A nanobody against a rose mTERF-family protein

The target is a putative transcription regulator of the mTERF family from Rosa, and the sequence used here may be just one domain of it. The site is a mostly helical surface, with some loop residues, that mixes charged and aromatic side chains.

Target sequence: MKTLEIPEHKVPYFISNYYMFNPKVLSNVPHNTLILRAQQVPEASFPLWVCSHLLALSFDSEKVKTNVEKVISMGFDPSSTTFMKALYVVSVTNAAKWKHKMEFYEKWGWTEDDVLLAFRKNPMFMSFSVKNISAKMDFLLNKMGCQPSDLAARPDILTYSLEKQIIPRCSVIRFLQLKGLIVKEDLYIISIVHKNEKWFLERFVIKYEEQAPELQSILQGKMGLGEFGLGFDESG

Starting nanobody (VHH): QVQLVESGGGLVQVGGSLRLSCVVSGSIEDVEKTGWYRQAPGKRREMVADIYSDGGTYYAGSVKGRFTISRDNAKKTSYLQMNNVKPEDTGVYYCRLVDFYFYWGQGTQVTVSS

Predicted structure:
Amino acid sequence: MKTLEIPEHKVPYFISNYYMFNPKVLSNVPHNTLILRAQQVPEASFPLWVCSHLLALSFDSEKVKTNVEKVISMGFDPSSTTFMKALYVVSVTNAAKWKHKMEFYEKWGWTEDDVLLAFRKNPMFMSFSVKNISAKMDFLLNKMGCQPSDLAARPDILTYSLEKQIIPRCSVIRFLQLKGLIVKEDLYIISIVHKNEKWFLERFVIKYEEQAPELQSILQGKMGLGEFGLGFDESG
Amino acid sequence: QVQLVESGGGLVQVGGSLRLSCVVSGSIEDVEKTGWYRQAPGKRREMVADIYSDGGTYYAGSVKGRFTISRDNAKKTSYLQMNNVKPEDTGVYYCRLVDFYFYWGQGTQVTVSS
Repeated sequence: MKTLEIPEHKVPYFISNYYMFNPKVLSNVPHNTLILRAQQVPEASFPLWVCSHLLALSFDSEKVKTNVEKVISMGFDPSSTTFMKALYVVSVTNAAKWKHKMEFYEKWGWTEDDVLLAFRKNPMFMSFSVKNISAKMDFLLNKMGCQPSDLAARPDILTYSLEKQIIPRCSVIRFLQLKGLIVKEDLYIISIVHKNEKWFLERFVIKYEEQAPELQSILQGKMGLGEFGLGFDESG
Repeated sequence: QVQLVESGGGLVQVGGSLRLSCVVSGSIEDVEKTGWYRQAPGKRREMVADIYSDGGTYYAGSVKGRFTISRDNAKKTSYLQMNNVKPEDTGVYYCRLVDFYFYWGQGTQVTVSS
């Protein structure tokens, strides 16, 4: 029986995760890594994946084999960085819950293909509650006018905090539009929310700081558009 | 600075084929997607097809299976292959490019004759 080999520099991460799990649950892990090897998961990846996604390997071997086959059938390459995230989501999402999620996303205008495409890009959005995702979908699609396919192309956005990233950035944009400093129809909100913080600050906060000193407070969530008699429900 | 120029429009018979091209010139950061929109006489401009930076494609229901969008990044060109055209495909076709701004072309006329 092959033992799990952990690179020395990853030993602290493995030990930390190991103490979080009952040793009885972890007894399945060595056998289940053989299933991953049979699917050509890179050997160098195993210790990192075990440290990060151990729960997916804690089930009995037949269930793990079934879940691996399912993830591969969805189009995941076992060598990809997203494979273990997909295996985790599939492992913790039973068939009934999965069907419920599919119907939920179809309600918001995603086809089955859209859901699968988004899942292949970032599986983790499927682990969020429908209540959490509903709030983000309503805001982005109904308040900000994004298209459903745009979100499917950038599913990472659904993993961002609505209150700490999505709303603050959109509030900055709306404030600038109402001040007449930028033109409403020239901006693709998906990019605005997705780009890194330095990119956003340079283009929309620092650039307009003298004309709109409120922007830092709006972005930090210390000040809302309601304090200026503005909101996201206004028609343009 | 950024300009989109459509070409390839014209008269085509019902059931025929036509290929539209959209050449992008100027400086652009990161392209998120490119697409084709159309406007029939007396109607609103509607999405026809989009292709995202990762190659994902989306089509309006009325053209799915008949039209194909593609892109050649080396030539900075987007293509719309229109097969089995119908009279309702008549209209002005606009190229659109998106980074964090929207950019539109001037349009090219497509007329489907019976």

Numbering runs sequentially along each chain and follows no antibody scheme. Nothing here has been assayed, so all structures and effects on binding are a model's predictions.

In the starting complex, the binder's CDR1 faces the target's charged D150, R154, K195 and R203. CDR2 lies against the helical surface around target D114, K121, S149 and A153. CDR3 follows the target from D186 to Y188 and reaches toward I192, W199 and F204. Each round edits the parent, meaning the best design so far.

Round 1 makes the edit E32S in CDR1. The glutamate forms a salt bridge with target R154, hydrogen bonds to S191 and rests against Y188. Predicted affinity decreases, and the parent stays. The variant has no reliable pose to inspect, but serine is neutral and short, so it probably gives up the charge pairing and much of the reach.

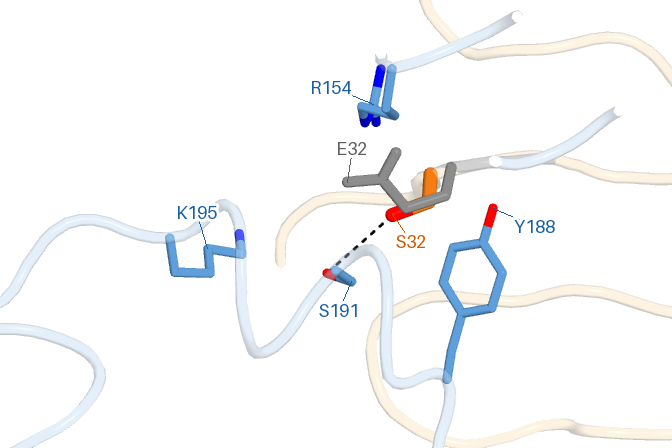
E32S beside target R154, Y188, S191 and K195, with the old side chain in gray, the new one in orange and target residues in blue. Each close-up shows one of several predicted models, with close polar atoms joined by dashes; the text counts only contacts that most of the models share.

Round 2 tries Y101F in CDR3, removing the hydroxyl from a tyrosine that lies against target D186 and L187. The predicted effect is strongly negative, and the edit is dropped. The binder can no longer be placed with confidence. The parent shows no hydrogen bond from this hydroxyl to the target, so its contacts do not explain the loss.

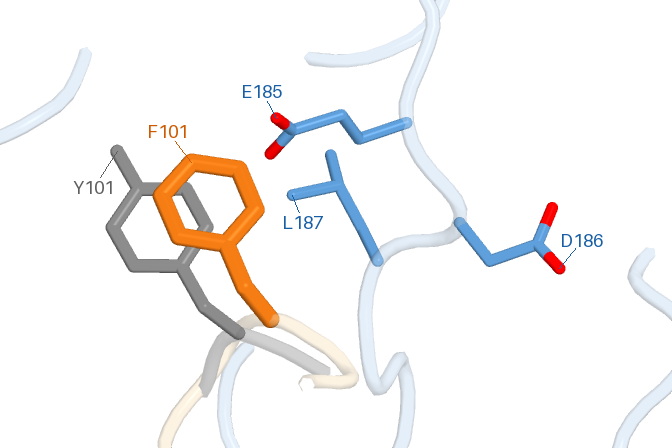
Y101F with target E185, D186 and L187.

Round 3 moves to CDR2 with Y52K. This tyrosine hydrogen bonds to target S149 and D150 while fitting against D150 and A153. Predicted affinity decreases sharply, and the tyrosine stays. No dependable pose emerges. Lysine might seem a natural partner for D150, but a flexible charged chain is presumably a poor substitute for a rigid ring that both covers the surface and positions a hydroxyl.

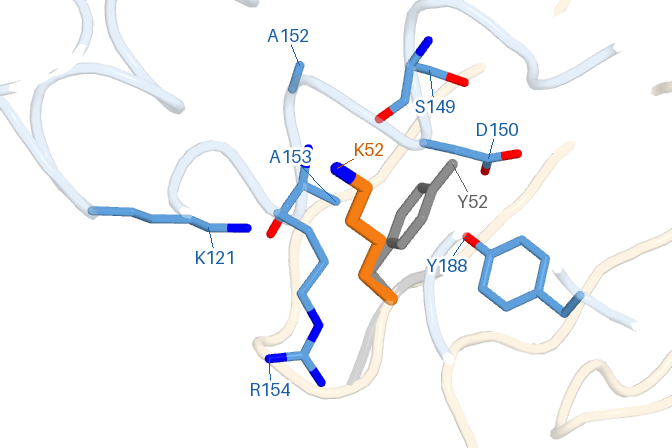
Y52K, laid onto the parent's pose, with target K121, S149, D150, A152, A153, R154 and Y188.

In round 4, D30K reverses the charge of a CDR1 aspartate that pairs with target K195. The predicted effect is large and negative, so the parent is unchanged. The modelled arrangement is uncertain, but the likely cause is electrostatic: an attraction is replaced by lysine facing lysine.

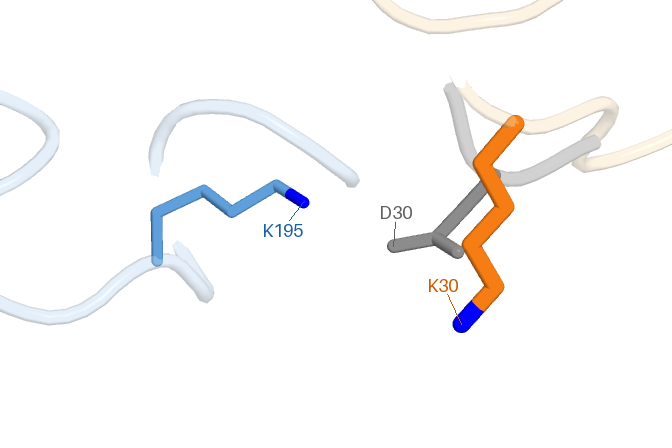
D30K with target K195.

Round 5 tests Y52Q, again replacing the tyrosine that meets target S149, D150 and A153. Predicted affinity decreases steeply, and the edit is discarded. There is no trustworthy structure for this variant either. Glutamine can donate and accept hydrogen bonds, which suggests that polarity is not enough here without the tyrosine's shape and reach.

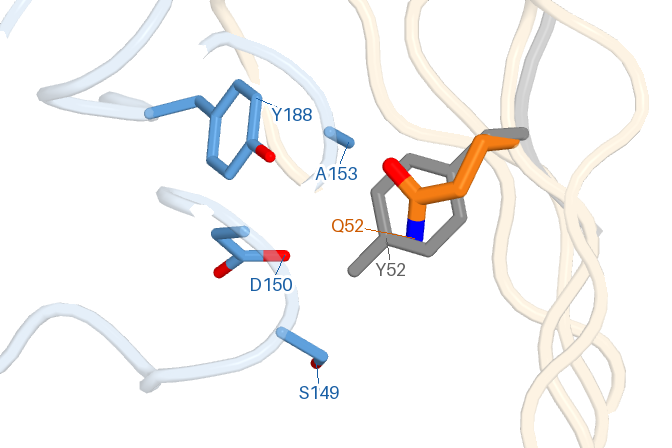
Y52Q, laid onto the parent's pose, with target S149, D150, A153 and Y188.

Round 6 makes Y58W in CDR2, where the tyrosine hydrogen bonds to target D114 and sits against D114 and S149. The predicted effect is about neutral, and the parent is retained. Tryptophan loses the hydrogen bond but spreads over target D114, L117, A152 and A153. Elsewhere, binder D50 comes close to the like-charged target D150. The broader packing may roughly offset these polar costs.

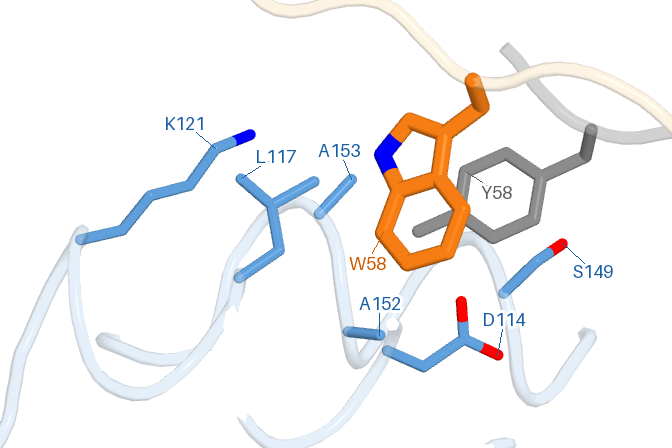
Y58W with target D114, L117, K121, S149, A152 and A153.

Round 7 brings F100L to CDR3. The phenylalanine nestles among target I192, W199, R203 and F204, and its backbone hydrogen bonds to that of Y188. A large decrease in predicted affinity follows, and the edit is not kept. The model cannot settle on a pose. Leucine is still hydrophobic, so what is missing is probably the size and flat face of a ring among the target's aromatics.

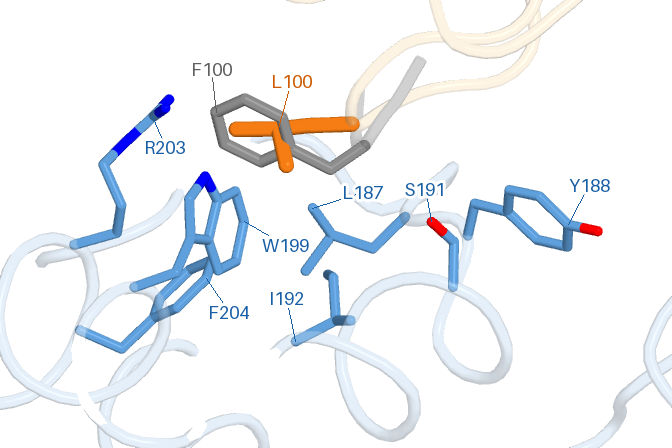
F100L with target L187, Y188, S191, I192, W199, R203 and F204.

Round 8 tries E29N in CDR1, where the glutamate makes a salt bridge with target R203 and a hydrogen bond to W199. The predicted effect is strongly negative, and glutamate remains. The variant's contacts cannot be read reliably. Asparagine is shorter and uncharged, so it may both fall short of the tryptophan and lose the pull of the arginine.

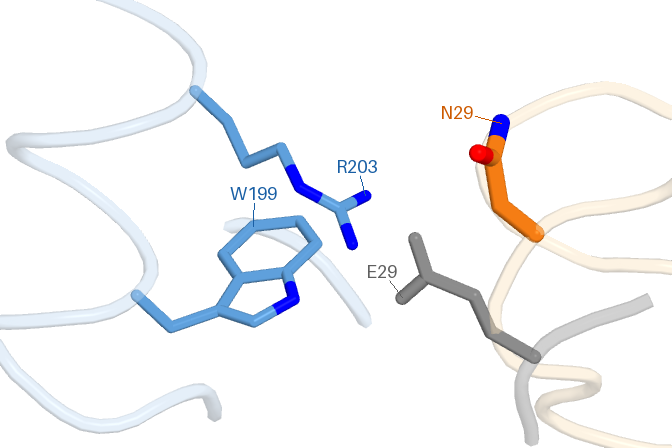
E29N with target W199 and R203.

Round 9 makes F102V in CDR3. The phenylalanine touches target D186, L187 and Y188, and shares a backbone hydrogen bond with D186. Predicted affinity increases, and this variant becomes the parent. Valine keeps the backbone bond and touches only D186, while binder Y58 gains contact with target L117. Perhaps the backbone pairing is what matters most here, and a compact, beta-branched residue supports it without a ring to accommodate.

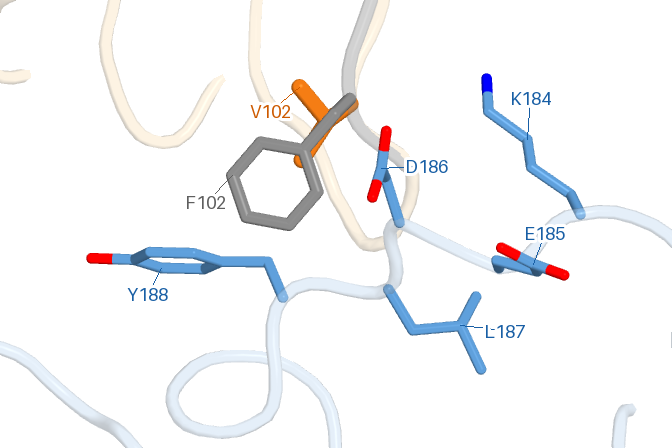
F102V with target K184, E185, D186, L187 and Y188.

Round 10 combines D99G, F100Y and Y101M in CDR3. In the parent, D99 only grazes target Y188 and S191, and Y101 leans on target L187. F100 contacts target W199, R203 and F204 and pairs with the backbone of Y188. The predicted effect is positive, and all three edits pass into the new parent.

G99 is just as peripheral as the aspartate, and M101 only brushes target D186 and L187. Y100 retains the backbone bond and lies against target I192, W199 and F204. Elsewhere, binder Y52 and Y58 regain hydrogen bonds to target S149 and D114 respectively, binder V102 reaches target L187, and Y58 leaves target L117. A more flexible, less charged loop may let the whole binder seat differently, but no single edit can be credited. Position 101 evidently can do without tyrosine in this setting, which leaves round 2 unexplained.

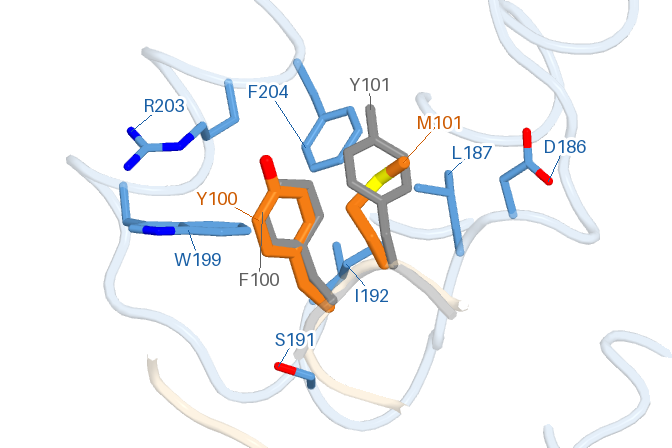
F100Y and Y101M with target D186, L187, S191, I192, W199, R203 and F204.

Round 11 tests Y52L. The CDR2 tyrosine now lies against target S149, D150 and A153, with hydrogen bonds to S149 and D150, including the latter's backbone. Predicted affinity decreases, and the parent stands. Leucine makes only glancing contact with A153, and binder V102 loses its contact with target L187. With lysine, glutamine and leucine all falling short, the position seems to need ring and hydroxyl together.

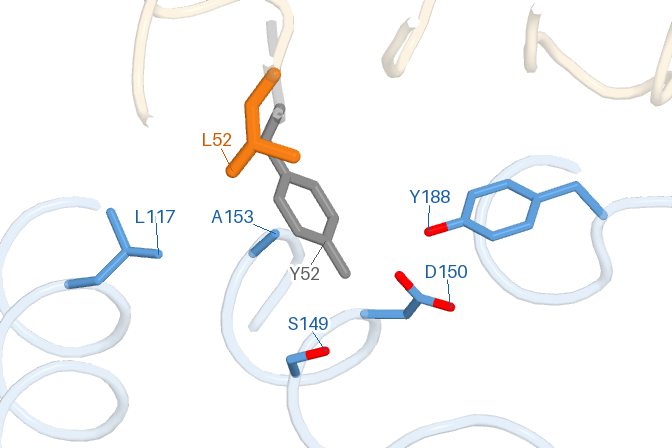
Y52L with target L117, S149, D150, A153 and Y188.

Round 12 makes K33L in CDR1, replacing a lysine that forms a salt bridge with target D150 and lies along Y188. The predicted effect is negative and large, so lysine is kept. No convincing pose is found. Leucine could offer nonpolar surface to Y188, but it has nothing for the carboxylate of D150, which points to the charge as important.

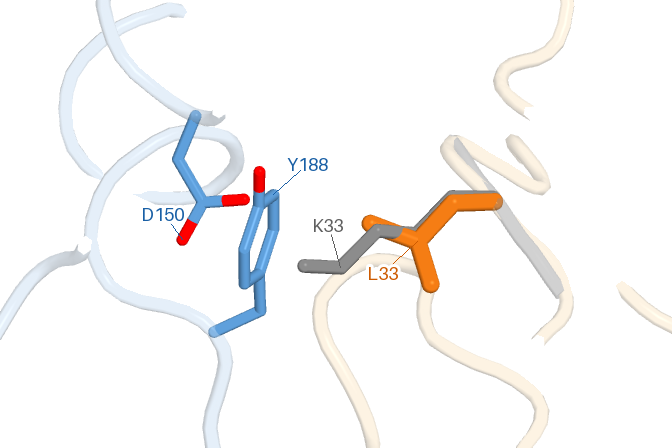
K33L, laid onto the parent's pose, with target D150 and Y188.

Round 13 tries V102H in CDR3. The valine pairs with the backbone of target D186 and touches D186 and L187. Predicted affinity decreases, leaving valine in place. Histidine preserves those contacts, adds one with target Y188 and hydrogen bonds to the backbone of L187, but binder K33 loses its packing against Y188. Both rings seen at position 102 reach Y188 and both do worse than valine, so bulk here may disturb the fit around that tyrosine.

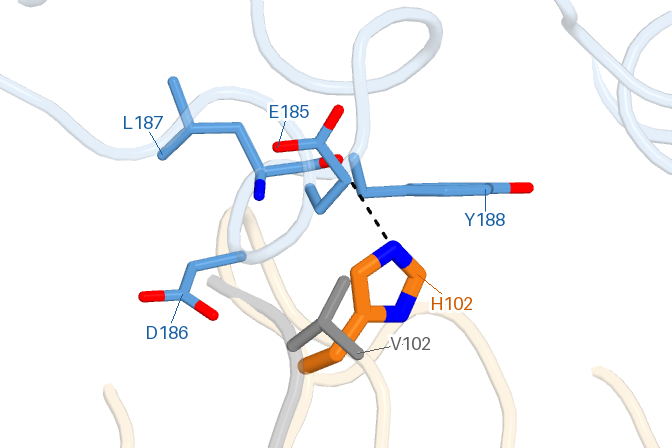
V102H with target E185, D186, L187 and Y188.

In round 14 the edit is Y100Q, at the CDR3 tyrosine that sits among target I192, W199 and F204 and bonds to the backbone of Y188. Predicted affinity decreases greatly, and the edit is rejected. The resulting complex is too uncertain to interpret. Taken with F100L, the result suggests that this patch favors an aromatic ring over a smaller side chain, whether polar or aliphatic.

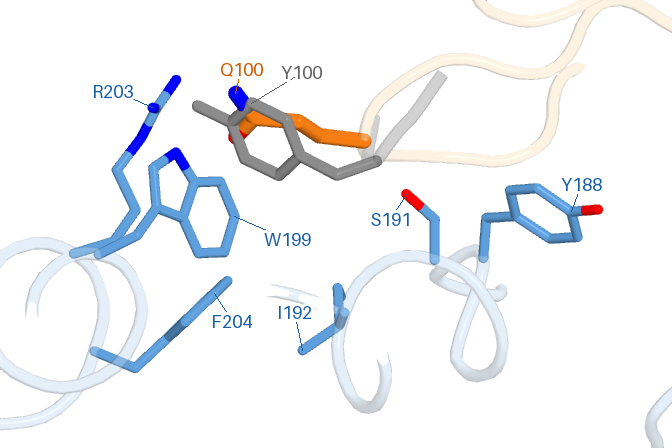
Y100Q with target Y188, S191, I192, W199, R203 and F204.

Round 15 makes D54A in CDR2, where the aspartate forms a salt bridge with target K121. The predicted effect is positive, and the variant takes over as parent. Alanine gives up the salt bridge and tucks against target A153. An ion pair can repay little of the cost of stripping water from its charges, so a small nonpolar contact may be the better trade. Removing an acid from the loop that faces target D150 might also help.

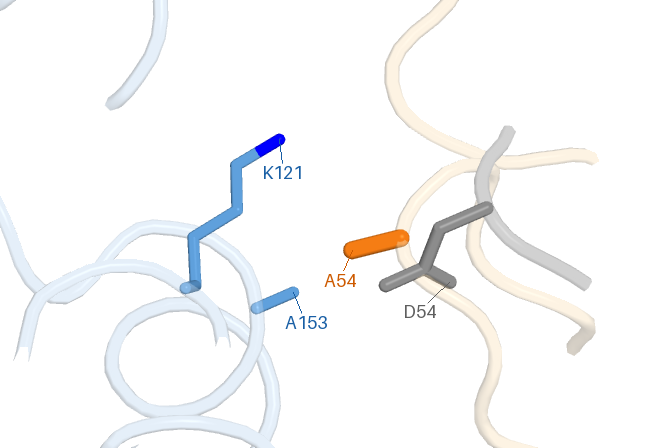
D54A with target K121 and A153.

Round 16 tests K33G, removing the CDR1 side chain that pairs with target D150 and rests on Y188. The predicted effect is strongly negative, and the parent is kept. Glycine makes no consistent contact, and the binder shifts. Binder R96 now pairs with target D150 and binder V102 touches target Y188, but binder Y52 loses its hold on S149 and on the backbone of D150. As with K33L, the lysine seems to help set the binder's position, and a salt bridge from elsewhere apparently does not replace it.

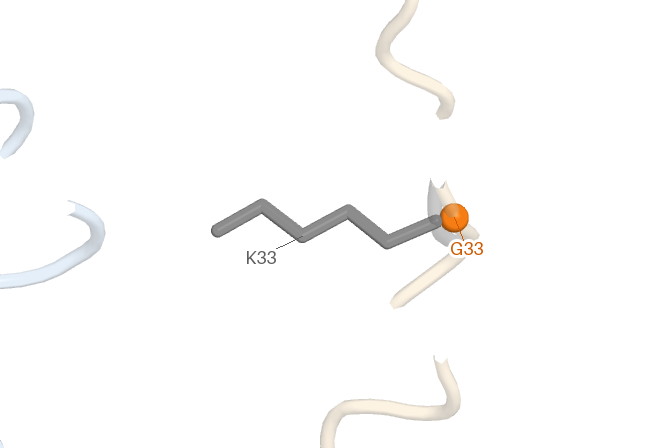
K33G, with the old binder laid onto the new pose and no target residue close enough to be drawn.

The best design overall comes from round 15 and carries D54A, D99G, F100Y, Y101M and F102V. Its predicted affinity is far higher than that of the start, and its interface is modelled with confidence.

Final nanobody: QVQLVESGGGLVQVGGSLRLSCVVSGSIEDVEKTGWYRQAPGKRREMVADIYSAGGTYYAGSVKGRFTISRDNAKKTSYLQMNNVKPEDTGVYYCRLVGYMVYWGQGTQVTVSS

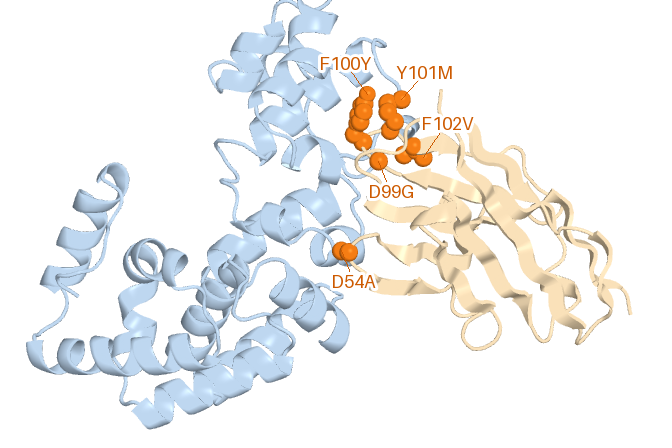
The whole final complex, with the target in pale blue, the binder in pale orange and the side chains that differ from the start as orange spheres.

Against this target, the predictions favor a CDR1 that complements the surface charges: binder D30 opposite target K195, E32 opposite R154, and K33 opposite D150 and alongside Y188. Glutamate is also favored over asparagine at binder position 29, although it is not among the final design's contacts. The predictions further favor tyrosine at binder position 52, for target S149, D150 and A153, and an aromatic ring at 100, for target I192, W199 and F204. Position 58 accepts tyrosine or tryptophan about equally.

Small side chains are favored at binder positions 54 and 102, with alanine against target A153 and valine where CDR3 pairs with the backbone of target D186. Glycine at 99 and methionine at 101 are supported only as a set with Y100. The changes to avoid, by these predictions, are neutralizing or reversing the CDR1 charges, removing the rings at 52 or 100, making Y101F on its own, and putting a ring back at 102, even when it appears to add contacts.